Nanobody substitutions against a mycobacterial acyl-CoA dehydrogenase/oxidase domain protein

The target is an acyl-CoA dehydrogenase/oxidase C-terminal domain-containing protein from Mycobacteriaceae, possibly a single domain of it, and the binder is a nanobody. All structures and binding effects are predictions from modelled interfaces, not measurements.

Target sequence: MAAHRDAEGWVLDGTARHVLDGDRVDRLAVVTDAGVFAIAANLVSARRTAVFDPVLHVADLSFCEVRVPDSARLTVDRERAHHMALTGMAITMVGACQRILDLALEHVRSRQQFGVPIGSFQAVQHKAADMHVAVERARALAYFAALTIAADDPRRRLAAAMAKASAGECQSLVFRHGLQLHGAMGFTWENDLQFALKRAKAGELMLGGAAEHRARIAEEYRAADF

Starting nanobody: EVQLVESGGGTVQPGGSLRLSCEVSGTTLFIYAMGWDRQAPGKQRELVATINFLNLKIYADSVKGRFAISRDKDKNTVYLEMNNLKPEDTAVYYCDVGLSDRPTGKRTNSWGQGTQVTVSS

The two are predicted to dock like this:
């Protein structure tokens, strides 16, 4: 994404791919090699892309010599904005995982086999407990990240990465166990559960996956001897 | 360390009642299940009753309708109300808990020292 200045202001030219809500917003914050610019969305060509979660709107944007005044150039803390985005996505993923867990717990409490609720079987309760612990851990890390961002705490860089990585790990376990409890129990999964599963998976794929953030955590900690 | 403090055992006549309790302390692990096992002299340890974090309860066939398990999650305490006790209920009763380590997800079990219940004339 390129920006250059002339006598009358700034000219932006290039493309941005996989922009969340890029086809549905009024204004854009565009990151360029010359800074960040606030741009009216009607100045930009947007094309929605196919995505895993159909509730998400993701678009490719084209900037064809888009002209903006000097006042459109923003002073932004880009690192803080990134930490907020990671943490916000992690919180969203945890919410989706919590919904999957709540539905699974309701199902295993009510569905019976051999005259008892299936949640009483050891294999089922172990999976439910593992899901519960994973959601609790991911929530705690997401809230900690949010608190460090709000306090402008230097730990926010690591905390945001930990929150996103933990949310991704939570999504993987909750997705797998949720499907297993559904398939083993003969109960048809509800539409709400399908949407929560898709939302959690899409969140894991956006802004870097769990493995990418684990690698960043290792770099931040200097993964030797502590 | 996980500590389980059992109480409420004793000697009672047939048809009598006892209430066992077990308080779990010394842990930050997630308690996903709590319950009671018993072992009579010369016999294998057997499940008596369990309650899990979903509030689902299981009873041995020999105690159904006579025993009731409950828990107080605020105090990490499990109770066993034993009614219409019979001589065959005579045993050492052990508190048993299932624990999950929140950071790793590893599950372990822990149980208490046991409390004697004796049903005799």
């Amino acid at each position: 994404m390129a920006a250059h200045r002339d006598a009358e202001g700034w000219v932006l030219d290039g493309t941005a791919r996989h922009v969340l809500d890029g086809d549905r917003v009024d204004r854009l914050a565009v990151v360029t090699d010359a800074g960040v610019f606030a741009i009216a969305a009607n100045l930009v060509s947007a094309r929605r892309t196919a995505v895993f979660d159909p509730v998400l709107h993701v678009a490719d944007l084209s900037f064809c010599e888009v002209r903006v005044p000097d006042s459109a150039r923003l002073t932004v803390d880009r690192e803080r904005a990134h930490h907020m985005a990671l943490t916000g996505m992690a919180i969203t993923m945890v919410g989706a995982c919590q919904r999957i867990l709540d539905l699974a717990l309701e199902h295993v409490r009510s569905r019976q086999q051999f005259g008892v609720p299936i949640g009483s079987f050891q294999a089922v309760q172990h999976k439910a407990a593992d899901m519960h612990v994973a959601v609790e851990r991911a929530r705690a890390l997401a809230y900690f990240a949010a608190l460090t961002i709000a306090a402008d705490d230097p730990r926010r860089r690591l905390a945001a990465a930990m929150a996103k990585a933990s949310a991704g790990e939570c999504q993987s376990l909750v997705f797998r166990h949720g499907l297993q409890l559904h398939g083993a129990m003969g109960f048809t999964w509800e539409n709400d559960l399908q949407f929560a599963l898709k939302r959690a998976k899409a969140g894991e794929l956006m802004l870097g996956g769990a493995a990418e953030h684990r690698a960043r955590i290792a770099e931040e900690y200097r993964a030797a001897d502590f | 360390e996980v500590q389980l403090v059992e109480s409420g055992g004793g000697t009672v006549q047939p048809g009598g009642s006892l209430r066992l309790s077990c308080e779990v302390s010394g842990t930050t692990l997630f308690i996903y299940a709590m319950g009671w096992d018993r072992q009579a002299p010369g016999k294998q340890r057997e499940l008596v009753a369990t309650i899990n974090f979903l509030n689902l309860k299981i009873y041995a066939d020999s105690v159904k309708g006579r025993f009731a398990i409950s828990r107080d999650k605020d105090k990490n305490t499990v109770y066993l109300e034993m009614n219409n006790l019979k001589p065959e209920d005579t045993a050492v009763y052990y508190c048993d808990v299932g624990l999950s380590d929140r950071p790793t997800g590893k599950r372990t079990n822990s149980w208490g020292q046991g409390t004697q219940v004796t049903v005799s004339s």

The site is a largely helical target surface that includes L105, R109 and the stretch from Q125 to V133, bordered by the P117–S120 loop. Initially, the binder's CDR1 lies over target H126, A129, H132 and V133, CDR2 spans the loop and neighbouring helices, and CDR3 reaches D130 and V133. Numbering is sequential along each chain rather than by an antibody scheme. Every substitution is in the binder, and each trial is compared with the parent sequence, the best design up to that point.

Trial 1. I58Q+S100N scores above the starting design. In CDR2, I58 rests against target S120, whereas Q58 hydrogen-bonds to its backbone, and binder L56 loses contact with that serine. In CDR3, S100 only grazes target V133, while N100 packs against it and hydrogen-bonds to D130. Amide side chains plausibly suit these polar partners, though their contributions cannot be separated. Both substitutions enter the parent sequence.

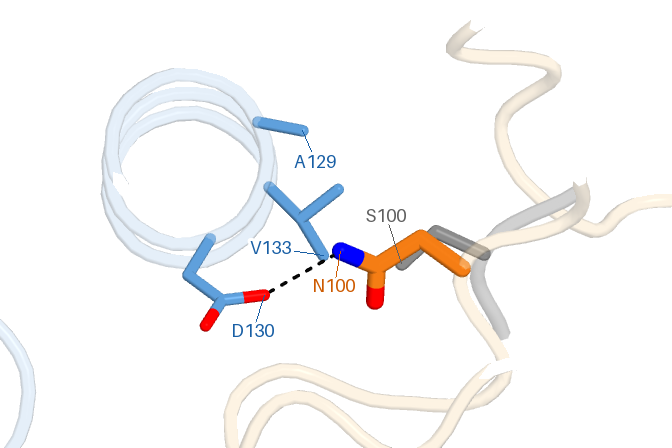
S100N beside target A129, D130 and V133, with the old side chain gray, the new one orange and target residues blue. Throughout, dashed lines are the polar contacts of just the one model drawn; the discussion ignores those that don't recur across predictions.

Trial 2. A33Y+N52S is predicted to impair binding. N52 in CDR2 hydrogen-bonds to target Q125 and the G119 backbone, but the shorter serine merely packs against Q125. Y33 in CDR1 offers little compensation, only brushing target Q122 and Q125. The lost bonds are a likely cause, and the parent sequence stands.

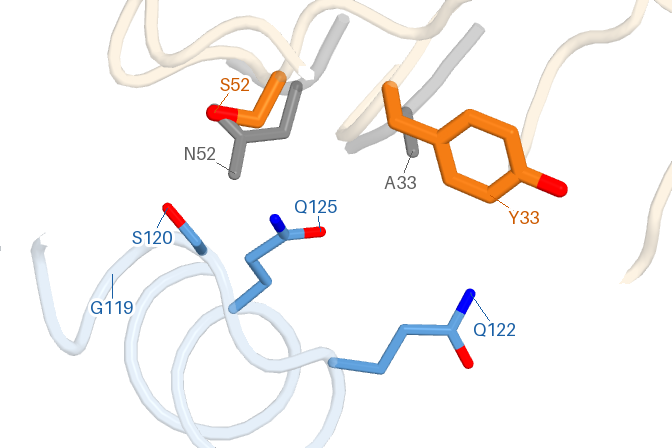
N52S and A33Y near target G119, S120, Q122 and Q125.

Trial 3. N52R+R107H gives a large predicted loss, with no reliable bound arrangement. In the parent sequence, R107 of CDR3 hydrogen-bonds to target H126 and forms a salt bridge with D130. Histidine, shorter and mostly neutral, is unlikely to replace it, and R52 may be too long for the space beside target Q125. Neither is kept.

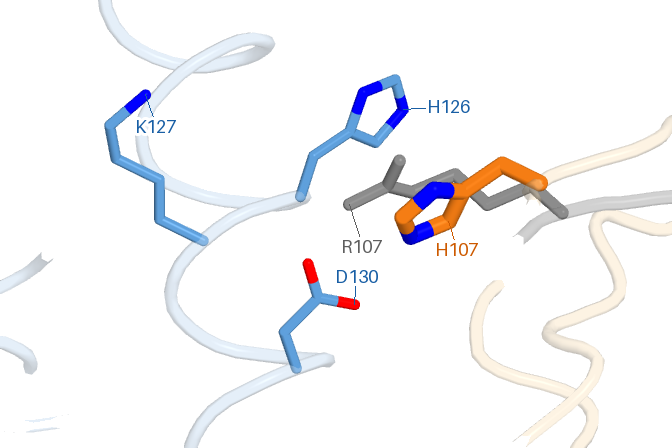
R107H with target H126, K127 and D130.

Trial 4. Y32L+N52E scores far below the parent sequence and cannot be placed confidently on the target. Y32 in CDR1 had packed against target H126 and A129 and hydrogen-bonded to H126. Leucine cannot form that bond, while glutamate cannot donate one to the target G119 backbone as asparagine can. Either could contribute, and both are dropped.

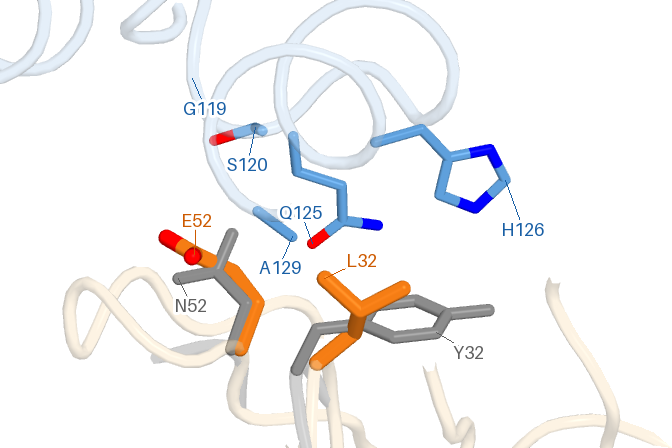
Y32L and N52E overlaid on the earlier pose, near target G119, Q125, H126 and A129.

Trial 5. For L54N+L56F, the predicted loss is large and the binding mode uncertain. Both CDR2 leucines supply nonpolar packing, L54 against target L105, R109 and G119, and L56 against P117 and G119. Asparagine probably suits the L105 patch poorly, and phenylalanine may crowd the loop. The leucines stay.

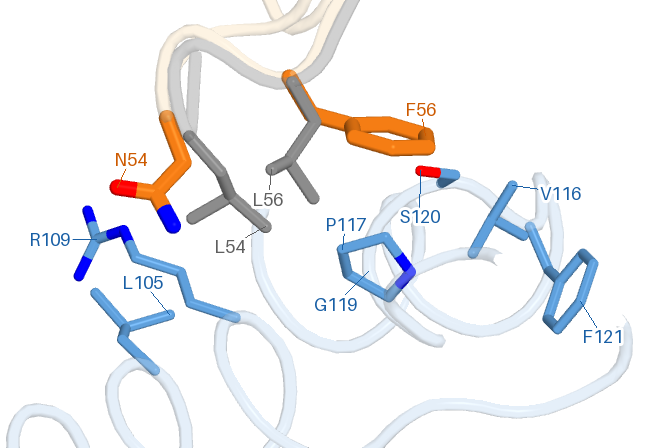
L54N and L56F overlaid on the earlier pose, near target L105, R109, P117 and G119.

Trial 6. L56M+R107S is predicted to impair binding severely, leaving no dependable model of the complex. Methionine preserves the nonpolar character facing target P117, but serine has neither the charge nor the reach of R107 toward target D130. Together with trial 3, this suggests that the arginine matters, so far as paired changes allow. The variant is discarded.

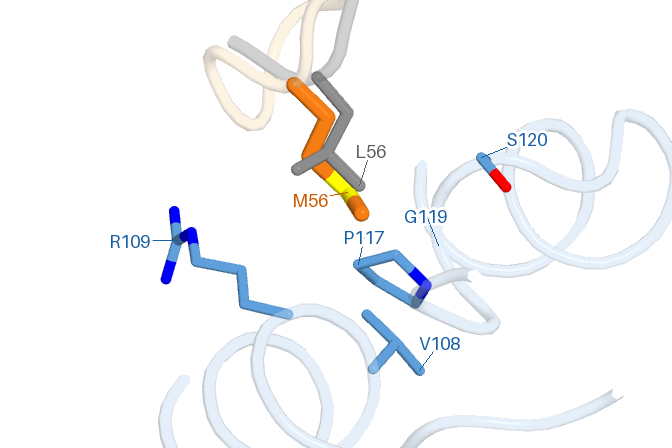
L56M among target V108, R109, P117, G119 and S120.

Trial 7. L54Y+T104S scores far below the parent sequence, without a well-defined pose. T104 in CDR3 has no consistent target contact, so suspicion falls on tyrosine, which may bring an unsatisfied hydroxyl to the nonpolar patch at target L105. An effect of S104 on loop shape remains possible. Neither is retained.

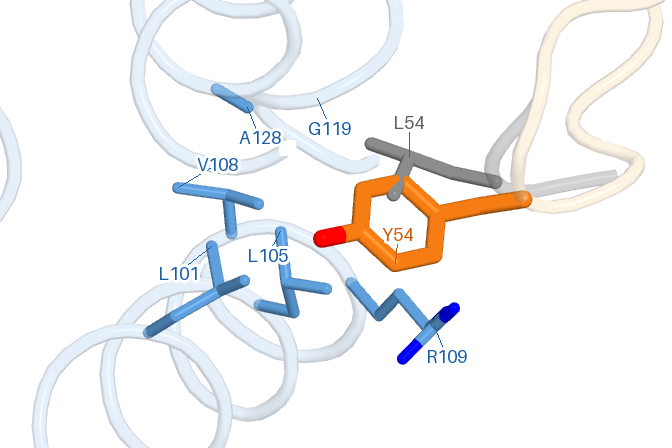
L54Y overlaid on the earlier pose, near target L105, V108, R109 and A128.

Trial 8. A large predicted loss follows N100Y+R107Y, and the nanobody's placement becomes unreliable. Both original residues engage target D130, N100 by a hydrogen bond and R107 by a salt bridge. Bulky, neutral rings probably match this acidic spot poorly, and the parent sequence is unchanged.

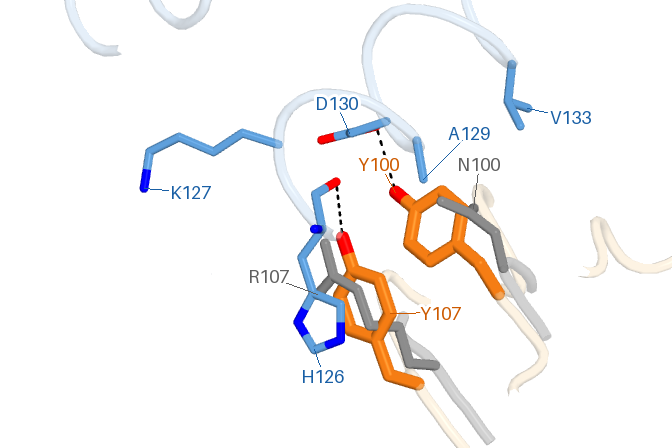
N100Y and R107Y near target H126, D130 and V133.

Trial 9. N52L+L54F is predicted to improve binding. L52 gives up the asparagine's hydrogen bonds and packs against target F121 and Q125. F54 keeps target L105 and R109 while exchanging G119 for A128. The pose shifts: binder T50 gains target F121, Y32 gains Q125 but loses its H126 hydrogen bond, F53 trades A129 for H132, and F30 leaves A129. Broader hydrophobic packing apparently outweighs the lost bonds, and the pair is carried forward.

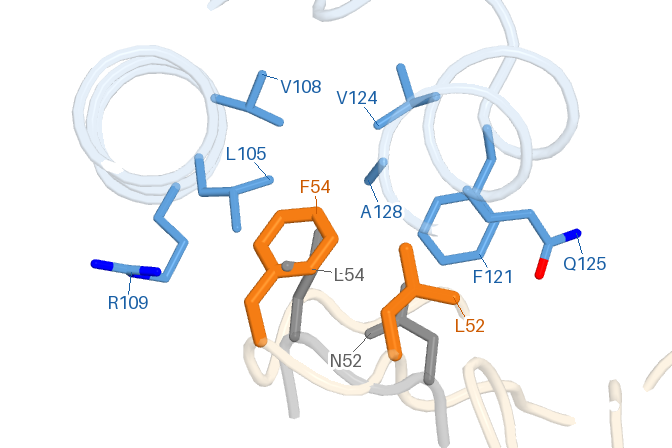
N52L and L54F against target L105, R109, F121, Q125 and A128.

Trial 10. Y32S+N100Q scores far below the new parent sequence and yields no trustworthy pose. Y32 had covered target Q125, H126 and A129, and N100 had packed against V133. Serine offers less surface and glutamine may overreach, but this trial cannot distinguish the effects. The pair is set aside.

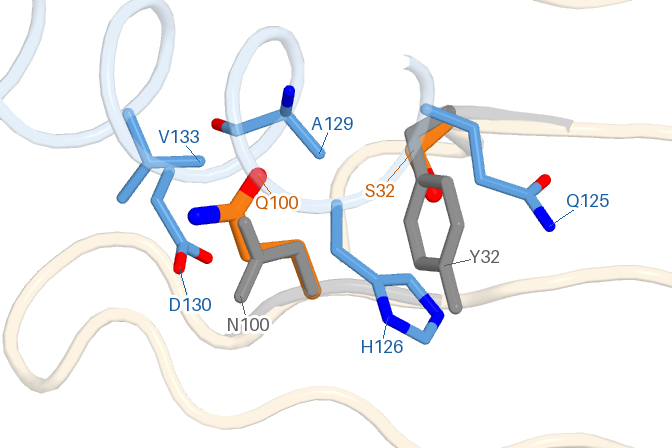
Y32S and N100Q overlaid on the earlier pose, near target Q125, H126, A129 and V133.

Trial 11. F54L+Q58L produces a large predicted loss, with the binding mode unresolved. F54 had packed against target L105, R109 and A128, and Q58 now lies against F121. Leucine at 54 served in the original pose but may underfill the shifted interface. L58 also removes a polar group. Both are rejected.

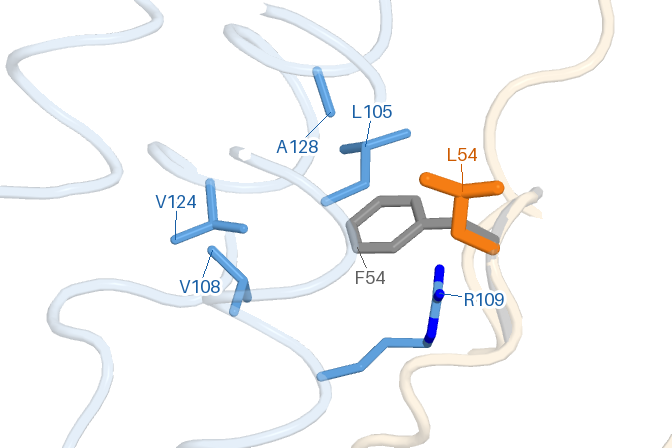
F54L overlaid on the earlier pose, near target L105, R109 and A128.

Trial 12. L52W+N100G is predicted to impair binding greatly, and no convincing complex emerges. Tryptophan may be too large for the space L52 occupies at target F121 and Q125. Glycine removes the side chain touching target V133 and could loosen CDR3. The parent sequence stays.

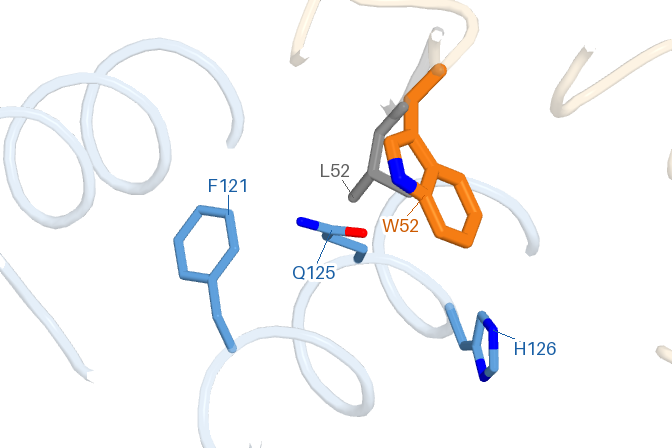
L52W beside target F121, Q125 and H126.

Trial 13. L29D+Y32S brings a predicted gain. S32 replaces the tyrosine's packing with a hydrogen bond to target Q125. Binder A33 now touches Q125 too, and F30 and F53 regain target A129, while N100 and R102 lose V133. The smaller residue may let CDR1 settle closer. Position 29, also in CDR1, has no consistent contact before or after, so any role for aspartate is unexplained. The contrast with trial 10 suggests that N100Q was harmful there, or that S32 needs D29. Both substitutions join the parent sequence.

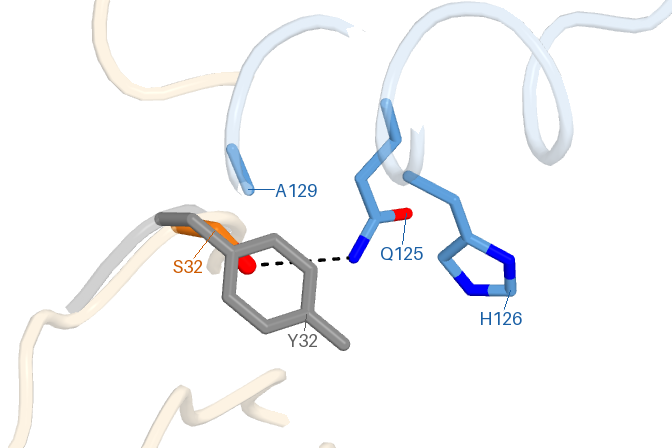
Y32S with target Q125, H126 and A129.

Trial 14. L52F+L56I scores far below this parent sequence. I56 retains the leucine's current partners, target V108, R109, Q112 and F121, but F52 loses F121 and keeps only Q125. The pose moves, separating binder T50 from target F121, F53 from L105 and F54 from R109. The ring at 52 is the likelier disruption, and neither change is kept.

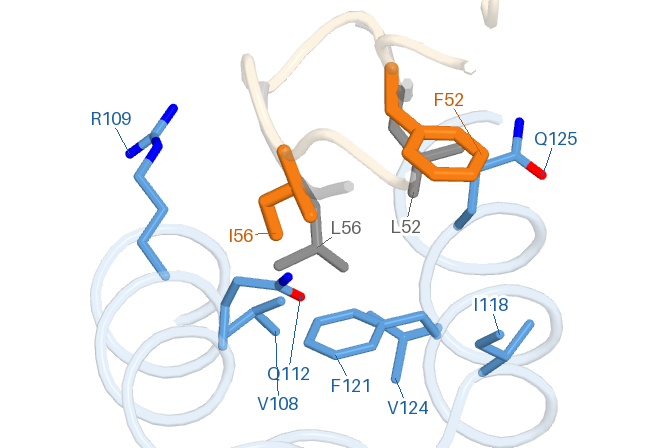
L52F and L56I near target V108, R109, Q112, F121 and Q125.

Trial 15. The predicted loss from L52M+F54L is large. M52 preserves contact with target F121 and Q125. L54 keeps target L105 and hydrogen-bonds to R109 through its backbone, but lacks the ring's packing against V108, R109 and A128. Binder F53 also loses target L105, and R102 loses a salt bridge with target E136. Reduced filling at 54 is a plausible cause, and the variant is dropped.

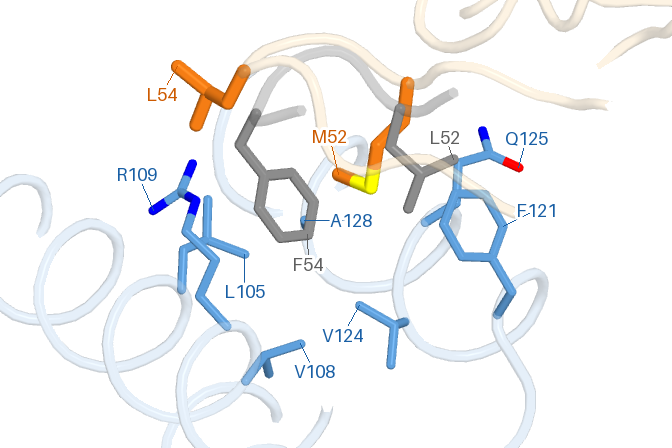
L52M and F54L near target L105, V108, R109, F121, Q125 and A128.

Trial 16. F54L+D101L scores far below the parent sequence, with no settled placement. D101 in CDR3 only skims target V133, so its contacts explain little. Removing the ring from target L105, V108, R109 and A128 again accompanies a loss, although F54L is never tested alone. Neither is adopted.

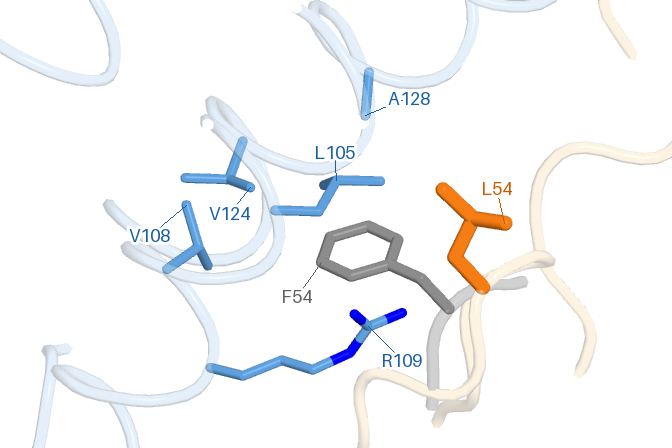
F54L among target L105, V108, R109, V124 and A128.

Trial 17. F53T+N100T is predicted to impair binding strongly. F53 in CDR2 packs against target L105, A128, A129 and H132, whereas threonine just grazes H132, and the pose shifts. Position 100 makes only marginal contacts either way, so the missing ring probably matters more. The parent sequence is retained.

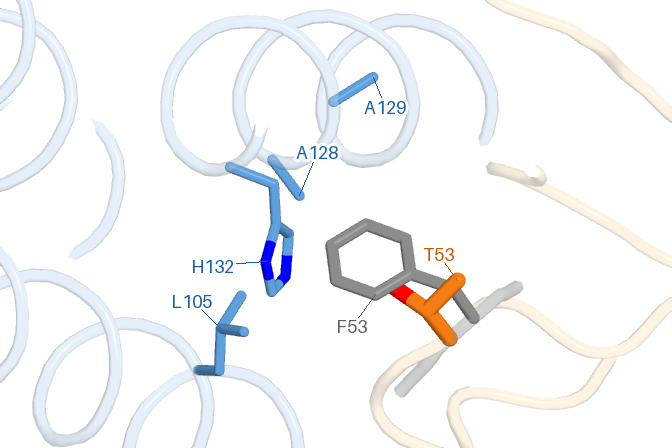
F53T beside target L105, A128, A129 and H132.

The best design is that of trial 13, carrying L29D+Y32S+N52L+L54F+I58Q+S100N. It scores far above the start and has a confidently modelled interface.

Final nanobody: EVQLVESGGGTVQPGGSLRLSCEVSGTTDFISAMGWDRQAPGKQRELVATILFFNLKQYADSVKGRFAISRDKDKNTVYLEMNNLKPEDTAVYYCDVGLNDRPTGKRTNSWGQGTQVTVSS

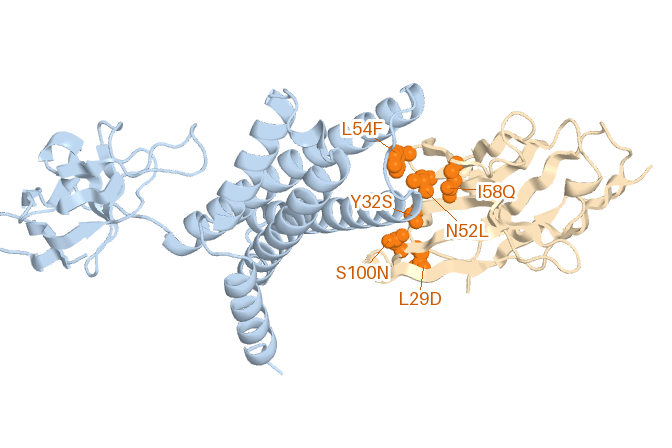
The final complex, with the target pale blue, the binder pale orange and side chains that differ from the start as orange spheres.

For this target, the predictions favor a hydrophobic CDR2 core. Binder F53 and F54 cover the helical patch around target L105 and A128, while L52 and L56 flank target F121, supported by T50 and Q58. The backbone of binder K57 hydrogen-bonds to target Q112. In CDR1, F30 covers target A129, H132 and V133, and a small polar S32, accepted together with D29, bonds to Q125. In CDR3, long cationic side chains are favored, with R107 pairing with target D130 and R102 with E136.

The predictions argue against smaller or more polar replacements for the rings at binder positions 53 and 54, aromatic or charged residues at 52, loss of arginine at 107, and replacing N100. Because every trial changes a pair of residues, these preferences are inferences rather than isolated effects.